# Designing a minibinder for indolepyruvate ferredoxin oxidoreductase

A methionine sits on a loop just past the end of a beta strand, offering a greasy side chain beside a run of backbone that another strand can pair with. It marks the site on our target, indolepyruvate ferredoxin oxidoreductase from Spirochaetales.

The target sequence, possibly one domain of the enzyme: MSVNILICGIGGQGTVLAAKLLDQAALLCGLTVHSAETIGMAQRGGSVVSHVRIGENCWSPLITLGQADMIISFEMTEAVRNIQYLKRGGTIVVNKKVTLSSVCAGKENSADENSLLEFLNKNCGSVCVVDSEKICCELGTSKVVNTILLGAAASRGINGISIEKIKEALRTTVKPALVDINIKALEKGFGGKI

The starting 80-residue minibinder: SEEDREIARILSLATPRIEPFEKGGNPMASISFLFVMPEKGLTLLIIFEFLPSILDDPDAFKSLIRERSKKDILRDFRNN

Every structure and binding effect here is computed, and none is measured.

In the starting model, the binder's third strand runs along target residues Val33 to Ile39, and its third helix reaches target Lys20 and the methionine, Met41. Each mutant is built on the current lead, the best design so far, and compared with it.

Mutant 1 is p.Leu45Tyr + p.Asp76Trp. Binder Leu45, on the third strand, rests against target Ala36, Pro61 and Leu62, while Asp76, on the third helix, forms a salt bridge with target Lys20. The predicted effect is negative. The mutant cannot be placed reliably on the target. Either aromatic ring may be too bulky, but their effects cannot be separated.

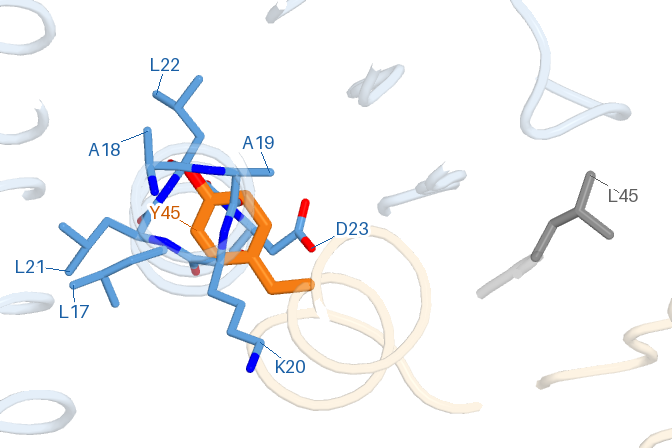
The p.Leu45Tyr mutant laid onto the earlier pose, with the old side chain gray, the new one orange and target residues Leu17 to Asp23 blue. In every panel, a dashed line is a polar contact in that particular model; the description keeps to bonds found in a majority of the models.

Mutant 2, p.Asp72Tyr, replaces a third-helix aspartate that has no steady contact with the target. Its predicted effect is negative. With no trustworthy model of the complex, there are no contacts to explain why.

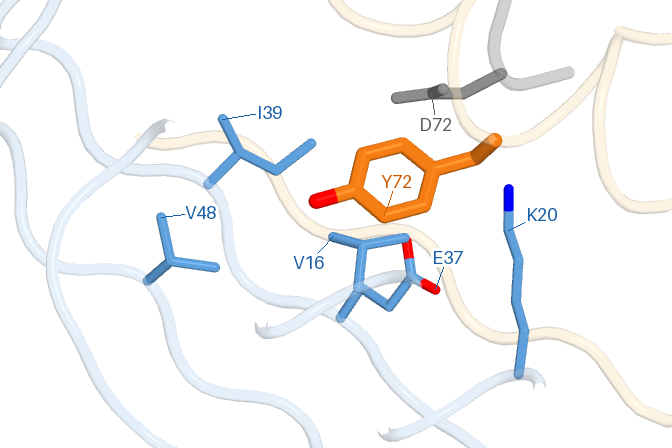
The p.Asp72Tyr change on the earlier pose, with target Val16, Lys20, Glu37, Ile39 and Val48.

Mutant 3 combines p.Ile10Leu + p.Leu44Pro. Binder Ile10, in the first helix, has no regular partner on the target, whereas Leu44 lies against target Ser35. The pair has a negative predicted effect and leaves the binder's placement uncertain. Proline is the likelier culprit, since it lacks a backbone NH and tends to disrupt strands, though it is not tested alone.

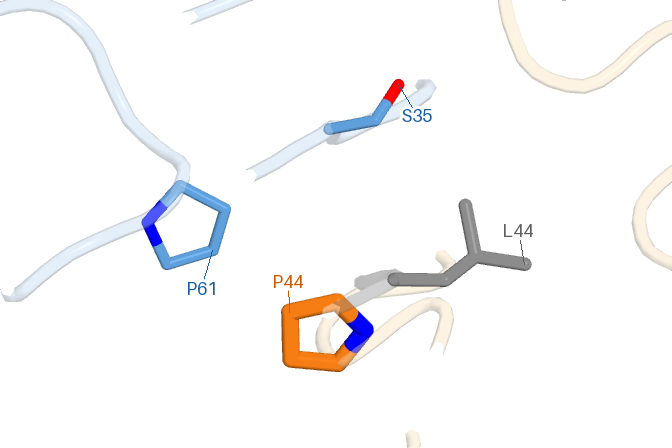
The p.Leu44Pro change on the earlier pose, with target Ser35 and Pro61.

Mutant 4, p.Leu51Gly, removes a binder loop side chain that only grazes target Met41. The predicted effect is neutral, and the starting design remains the current lead. Glycine makes no lasting contact, suggesting that the leucine contributes little in this design.

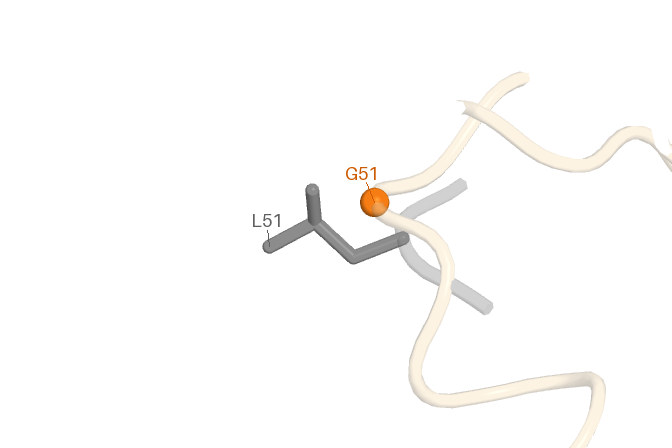
The p.Leu51Gly change, with no target residue near enough to draw.

Mutant 5 is p.Asn26Glu + p.Asp76Arg. Binder Asn26, on the second strand, makes no steady target contact. Asp76 pairs with target Lys20 but also sits near target Glu37, a like charge. The predicted effect is strongly positive, and both changes enter the current lead. Arg76 still lies against Lys20, and now forms salt bridges with target Asp23 and Glu37 and a hydrogen bond with Ser35. In the binder's tail, Arg78 and Asn80 gain backbone hydrogen bonds to target Lys20 and Thr173, respectively. Turning repulsion into attraction plausibly explains the gain, although Glu26, which finds no partner here, could also contribute.

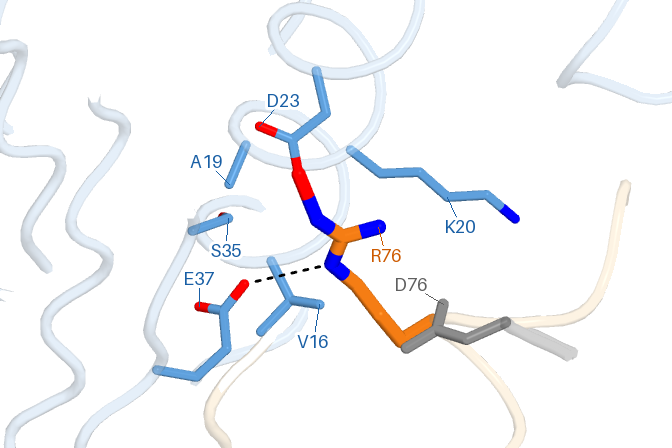
The p.Asp76Arg change with target Lys20, Asp23, Ser35 and Glu37.

Mutant 6, p.Lys23Asp, reverses the charge of a first-strand binder residue with no stable target contact. The predicted effect is negligible, so the lysine stays. The aspartate finds no partner either, and binder Glu49, Leu64 and Arg68 lose contacts with target Met41 at no apparent net cost.

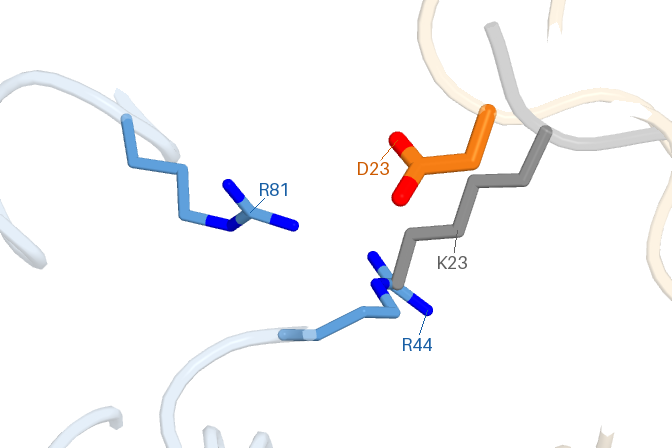
The p.Lys23Asp change with target Arg44 and Arg81.

Mutant 7, p.Arg76His, replaces the binder arginine that bridges target Asp23 and Glu37. The predicted effect is strongly negative. Histidine touches Glu37 and hydrogen-bonds to it, but both salt bridges and the packing against Lys20 disappear. It is probably too short and too weakly charged to serve both acids, and a new hydrogen bond from binder Thr43 to target His34 does not make up the difference.

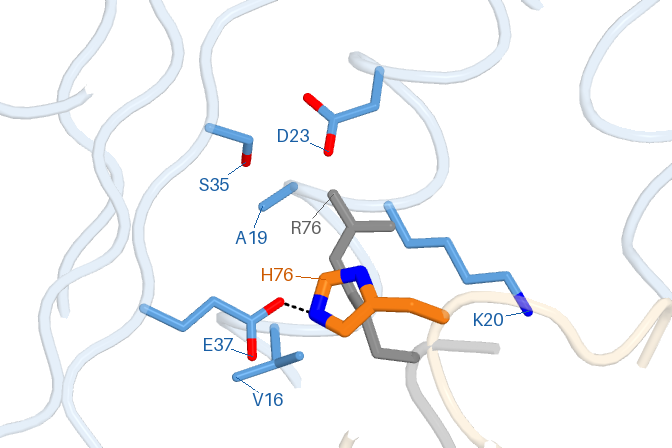
The p.Arg76His change with target Lys20, Asp23, Ser35 and Glu37.

Mutant 8 is p.Asp72Tyr again, now in a design where binder Asp72 touches target Ile39. This time the predicted effect is positive, and the mutant becomes the current lead. Tyr72 settles against target Val16, Glu37 and Ile39 and hydrogen-bonds to Glu37, while binder Leu64 loses touch with target Met41. An aromatic ring should suit this partly hydrophobic patch better than a carboxylate. The contrast with mutant 2 suggests that the benefit depends on the changes from mutant 5, perhaps because Arg76 holds the helix in position.

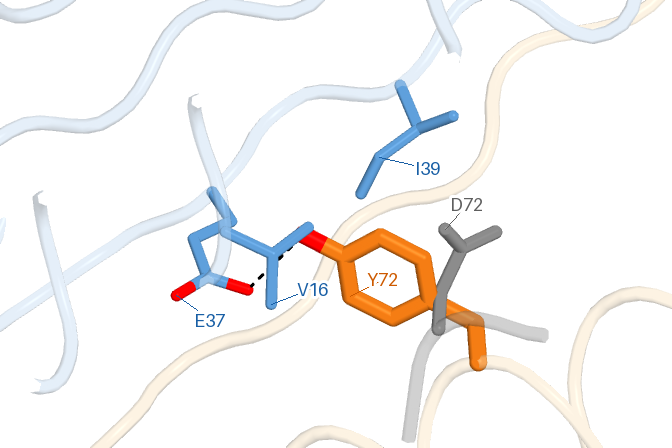
The p.Asp72Tyr change with target Val16, Glu37 and Ile39.

Mutant 9 carries p.Leu42Lys + p.Ser69Arg. Binder Leu42, early in the third strand, nestles against target Leu27 and Val33, and Ser69, on the third helix, just brushes target Met41. Together they have a negative predicted effect. Lys42 keeps both neighbours and adds a salt bridge to target Asp23, while Arg69 stays marginal. Elsewhere, binder Thr43 trades packing against target His34 for a hydrogen bond, and Arg68 and Asn80 gain contacts. None of this readily explains the loss, though a charge beside hydrophobic residues may be costly.

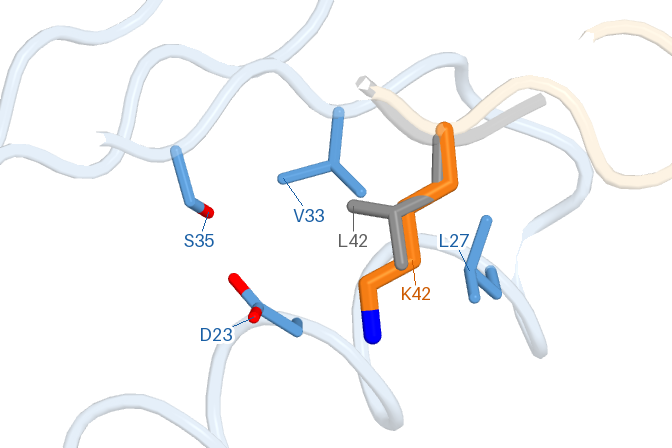
The p.Leu42Lys change with target Asp23, Leu27, Val33 and Ser35.

Mutant 10, p.Leu42His + p.Leu45Ile, alters two leucines on the binder's pairing strand. The first meets target Leu27 and Val33, the second Ala36, Pro61 and Leu62. The predicted effect is large and negative, and no dependable bound arrangement emerges. Histidine is more polar than leucine, and isoleucine branches closer to the backbone, so either could spoil the fit.

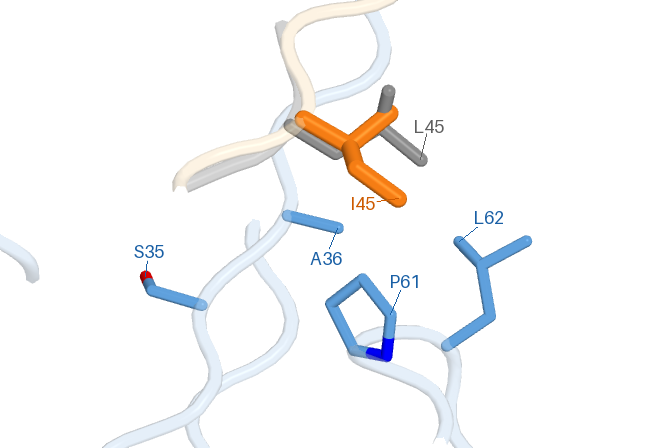
The p.Leu45Ile change on the earlier pose, with target Ser35, Ala36, Pro61 and Leu62.

Mutant 11 is p.Lys23Asp + p.Arg75Pro. Binder Lys23 has no steady partner, and Arg75, late in the third helix, hardly reaches target Lys20. The predicted effect is positive, so both changes join the current lead. Binder Asp23 now engages target Arg44 through a salt bridge, packing and a backbone hydrogen bond, and the backbone of Pro75 accepts a hydrogen bond from Lys20. Binder Met28 also gains contact with target Met41 and Arg44, as does Glu49 with target Gly40. Since p.Lys23Asp alone is neutral in mutant 6, the gain may come from the proline, or from an aspartate that reaches Arg44 only with Tyr72 or Pro75 present.

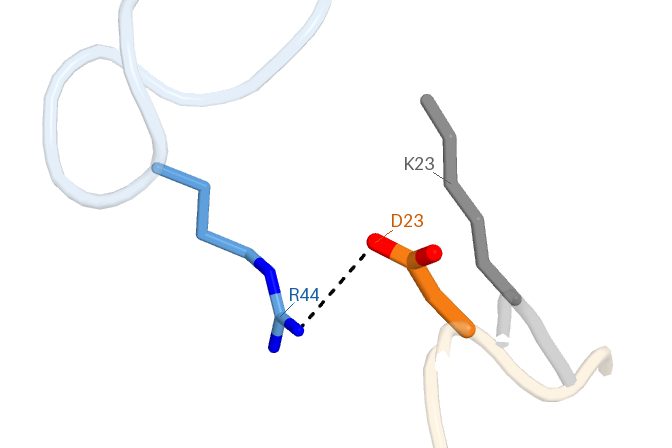
The p.Lys23Asp change with target Arg44.

Mutant 12 brings p.Thr43His + p.Ile47Leu to the pairing strand, where binder Thr43 leans on target His34 and Ile47 on target Leu62. Here the predicted effect is negative. The backbone hydrogen bonds survive and His43 still meets His34, but Leu47 shifts from Leu62 to target Thr38, which binder Glu49 stops touching. That rearrangement may be the cost, although the larger histidine could share the blame.

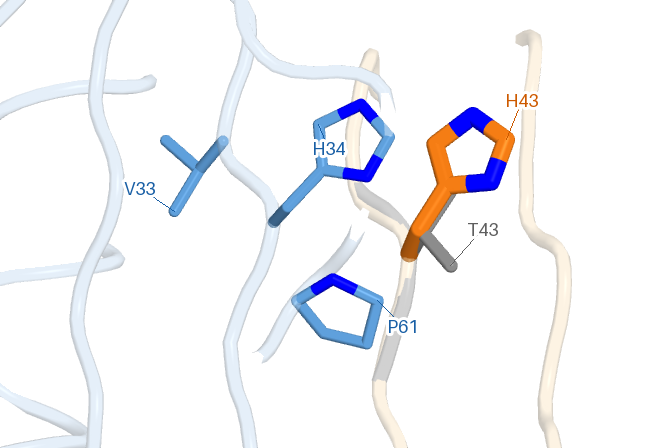
The p.Thr43His change with target Val33, His34 and Pro61.

Mutant 13 is p.Asp23Glu + p.Glu49Lys. Binder Asp23 holds target Arg44, and Glu49 lies against target Thr38 and Gly40 while pairing with the backbone of Ile39. The predicted effect is sharply negative. Glu23 retains only the salt bridge, Lys49 loses Gly40, and binder Met28 parts from Arg44. The longer acid may fit less snugly, and lysine may be unwelcome near the arginine-bearing loop.

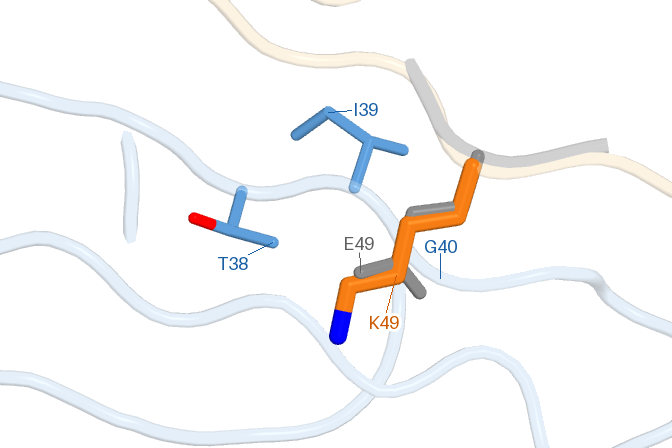
The p.Glu49Lys change with target Thr38, Ile39 and Gly40.

Mutant 14, p.Asp23Ala + p.Glu49Thr, replaces the same binder acids, the partners of target Arg44 and of Thr38 and Gly40, with uncharged residues. A strongly negative predicted effect follows. Ala23 and Met28 both lack contact with Arg44. Thr49 adds a hydrogen bond to the backbone of target Ile39 but gives up Thr38 and Gly40. No positive charge is introduced, so lost contact with the target loop is a plausible common cause for this result and the previous one.

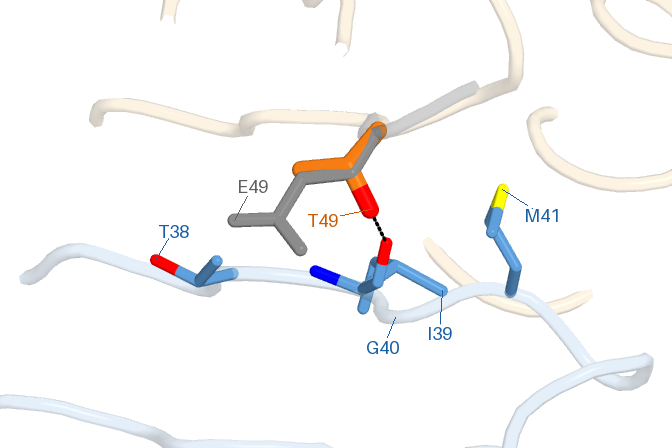
The p.Glu49Thr change with target Thr38, Ile39, Gly40 and Met41.

Mutant 15, p.Lys71Glu, flips a charge on the binder's third helix at a position with no persistent target contact. The predicted effect is neutral, and the change is not kept. Glutamate also stays clear of the target, which probably explains the indifference.

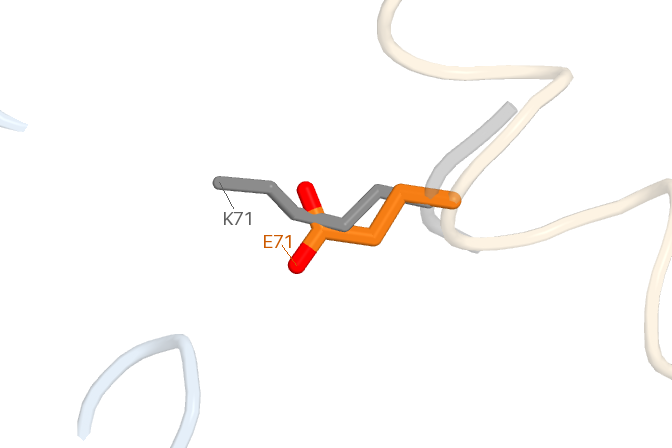
The p.Lys71Glu change, with no target residue close enough to show.

Mutant 16 combines p.Ile47Arg + p.Arg76Gln. Binder Ile47 touches target Leu62, and Arg76 bridges target Asp23 and Glu37. The predicted effect is roughly neutral, leaving the current lead in place. Arg47 keeps the strand pairing and moves onto target Thr38, while Gln76 only skims Val16, Lys20 and Glu37. Given mutant 7, losing both salt bridges so cheaply is surprising, and the contacts do not explain it. Arg47 may compensate, or Tyr72 and the later changes may reduce the reliance on Arg76.

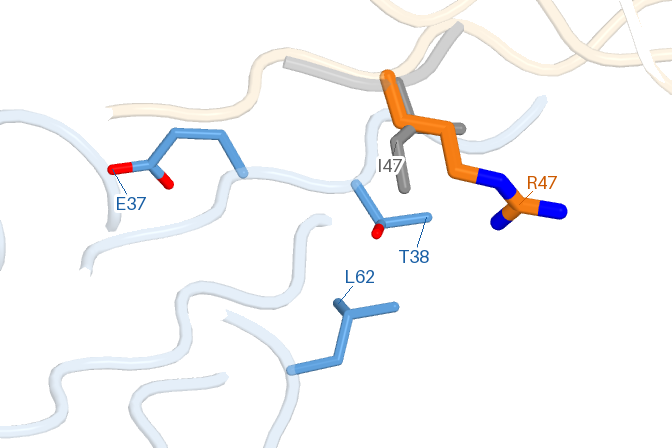
The p.Ile47Arg change with target Glu37, Thr38 and Leu62.

Mutant 17 is p.Phe48Leu + p.Glu49Arg. Binder Phe48 rests on target Ile39, and Glu49 on Thr38 and Gly40. The predicted effect comes out negative. Leu48 still reaches Ile39, but Arg49 loses Gly40. Binder Asp23 also loses its salt bridge and packing with target Arg44, and Arg68 its hydrogen bond to the Ile39 backbone. A looser hold on the target loop again seems likely, with either change potentially responsible.

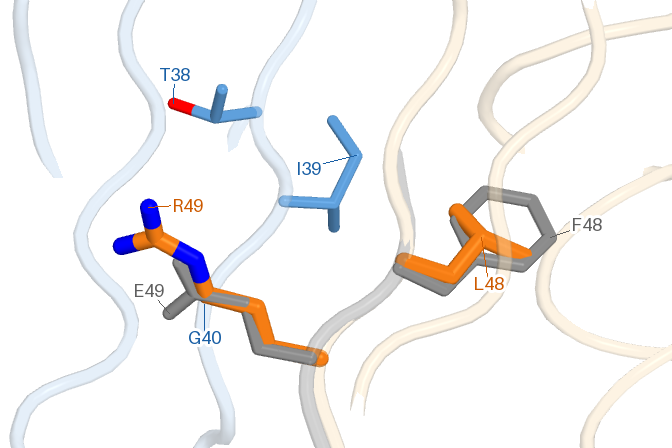
The p.Phe48Leu + p.Glu49Arg changes with target Thr38, Ile39 and Gly40.

The best design overall is mutant 11, which carries p.Lys23Asp + p.Asn26Glu + p.Asp72Tyr + p.Arg75Pro + p.Asp76Arg. It is predicted to be far better than the start, and its interface is modelled with confidence.

Its sequence: SEEDREIARILSLATPRIEPFEDGGEPMASISFLFVMPEKGLTLLIIFEFLPSILDDPDAFKSLIRERSKKYILPRFRNN

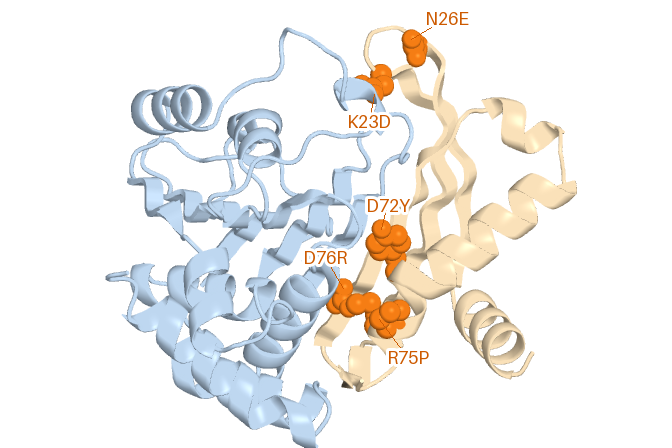
The whole final complex, with the target pale blue, the binder pale orange and side chains that differ from the start as orange spheres.

What the predictions favor is a binder strand, here positions 41 to 49, paired backbone to backbone with target Val33 to Ile39. Its preferred side chains are largely hydrophobic: Leu42 against target Leu27 and Val33, Leu45 against Ala36, Pro61 and Leu62, Ile47 against Leu62, and Phe48 against Ile39.

On the binder's third helix, they favor arginine at 76 between target Asp23 and Glu37, although glutamine is tolerated alongside Arg47 in a later design. With Arg76 and Glu26 present, they also favor tyrosine at 72, which in the final model covers target Val16, Ile39 and Val48. The backbone at binder Pro75 and Arg78 engages target Lys20. At the target loop, they favor binder acids at 23 and 26 for Arg44, with Met28 against Met41 and Arg44, and Glu49 against Thr38 and Gly40.

The predictions disfavor histidine at binder position 76. On the weaker evidence of paired changes, they also argue against proline in the pairing strand, polar residues at 42, tyrosine or isoleucine at 45, and replacing binder Asp23 or Glu49.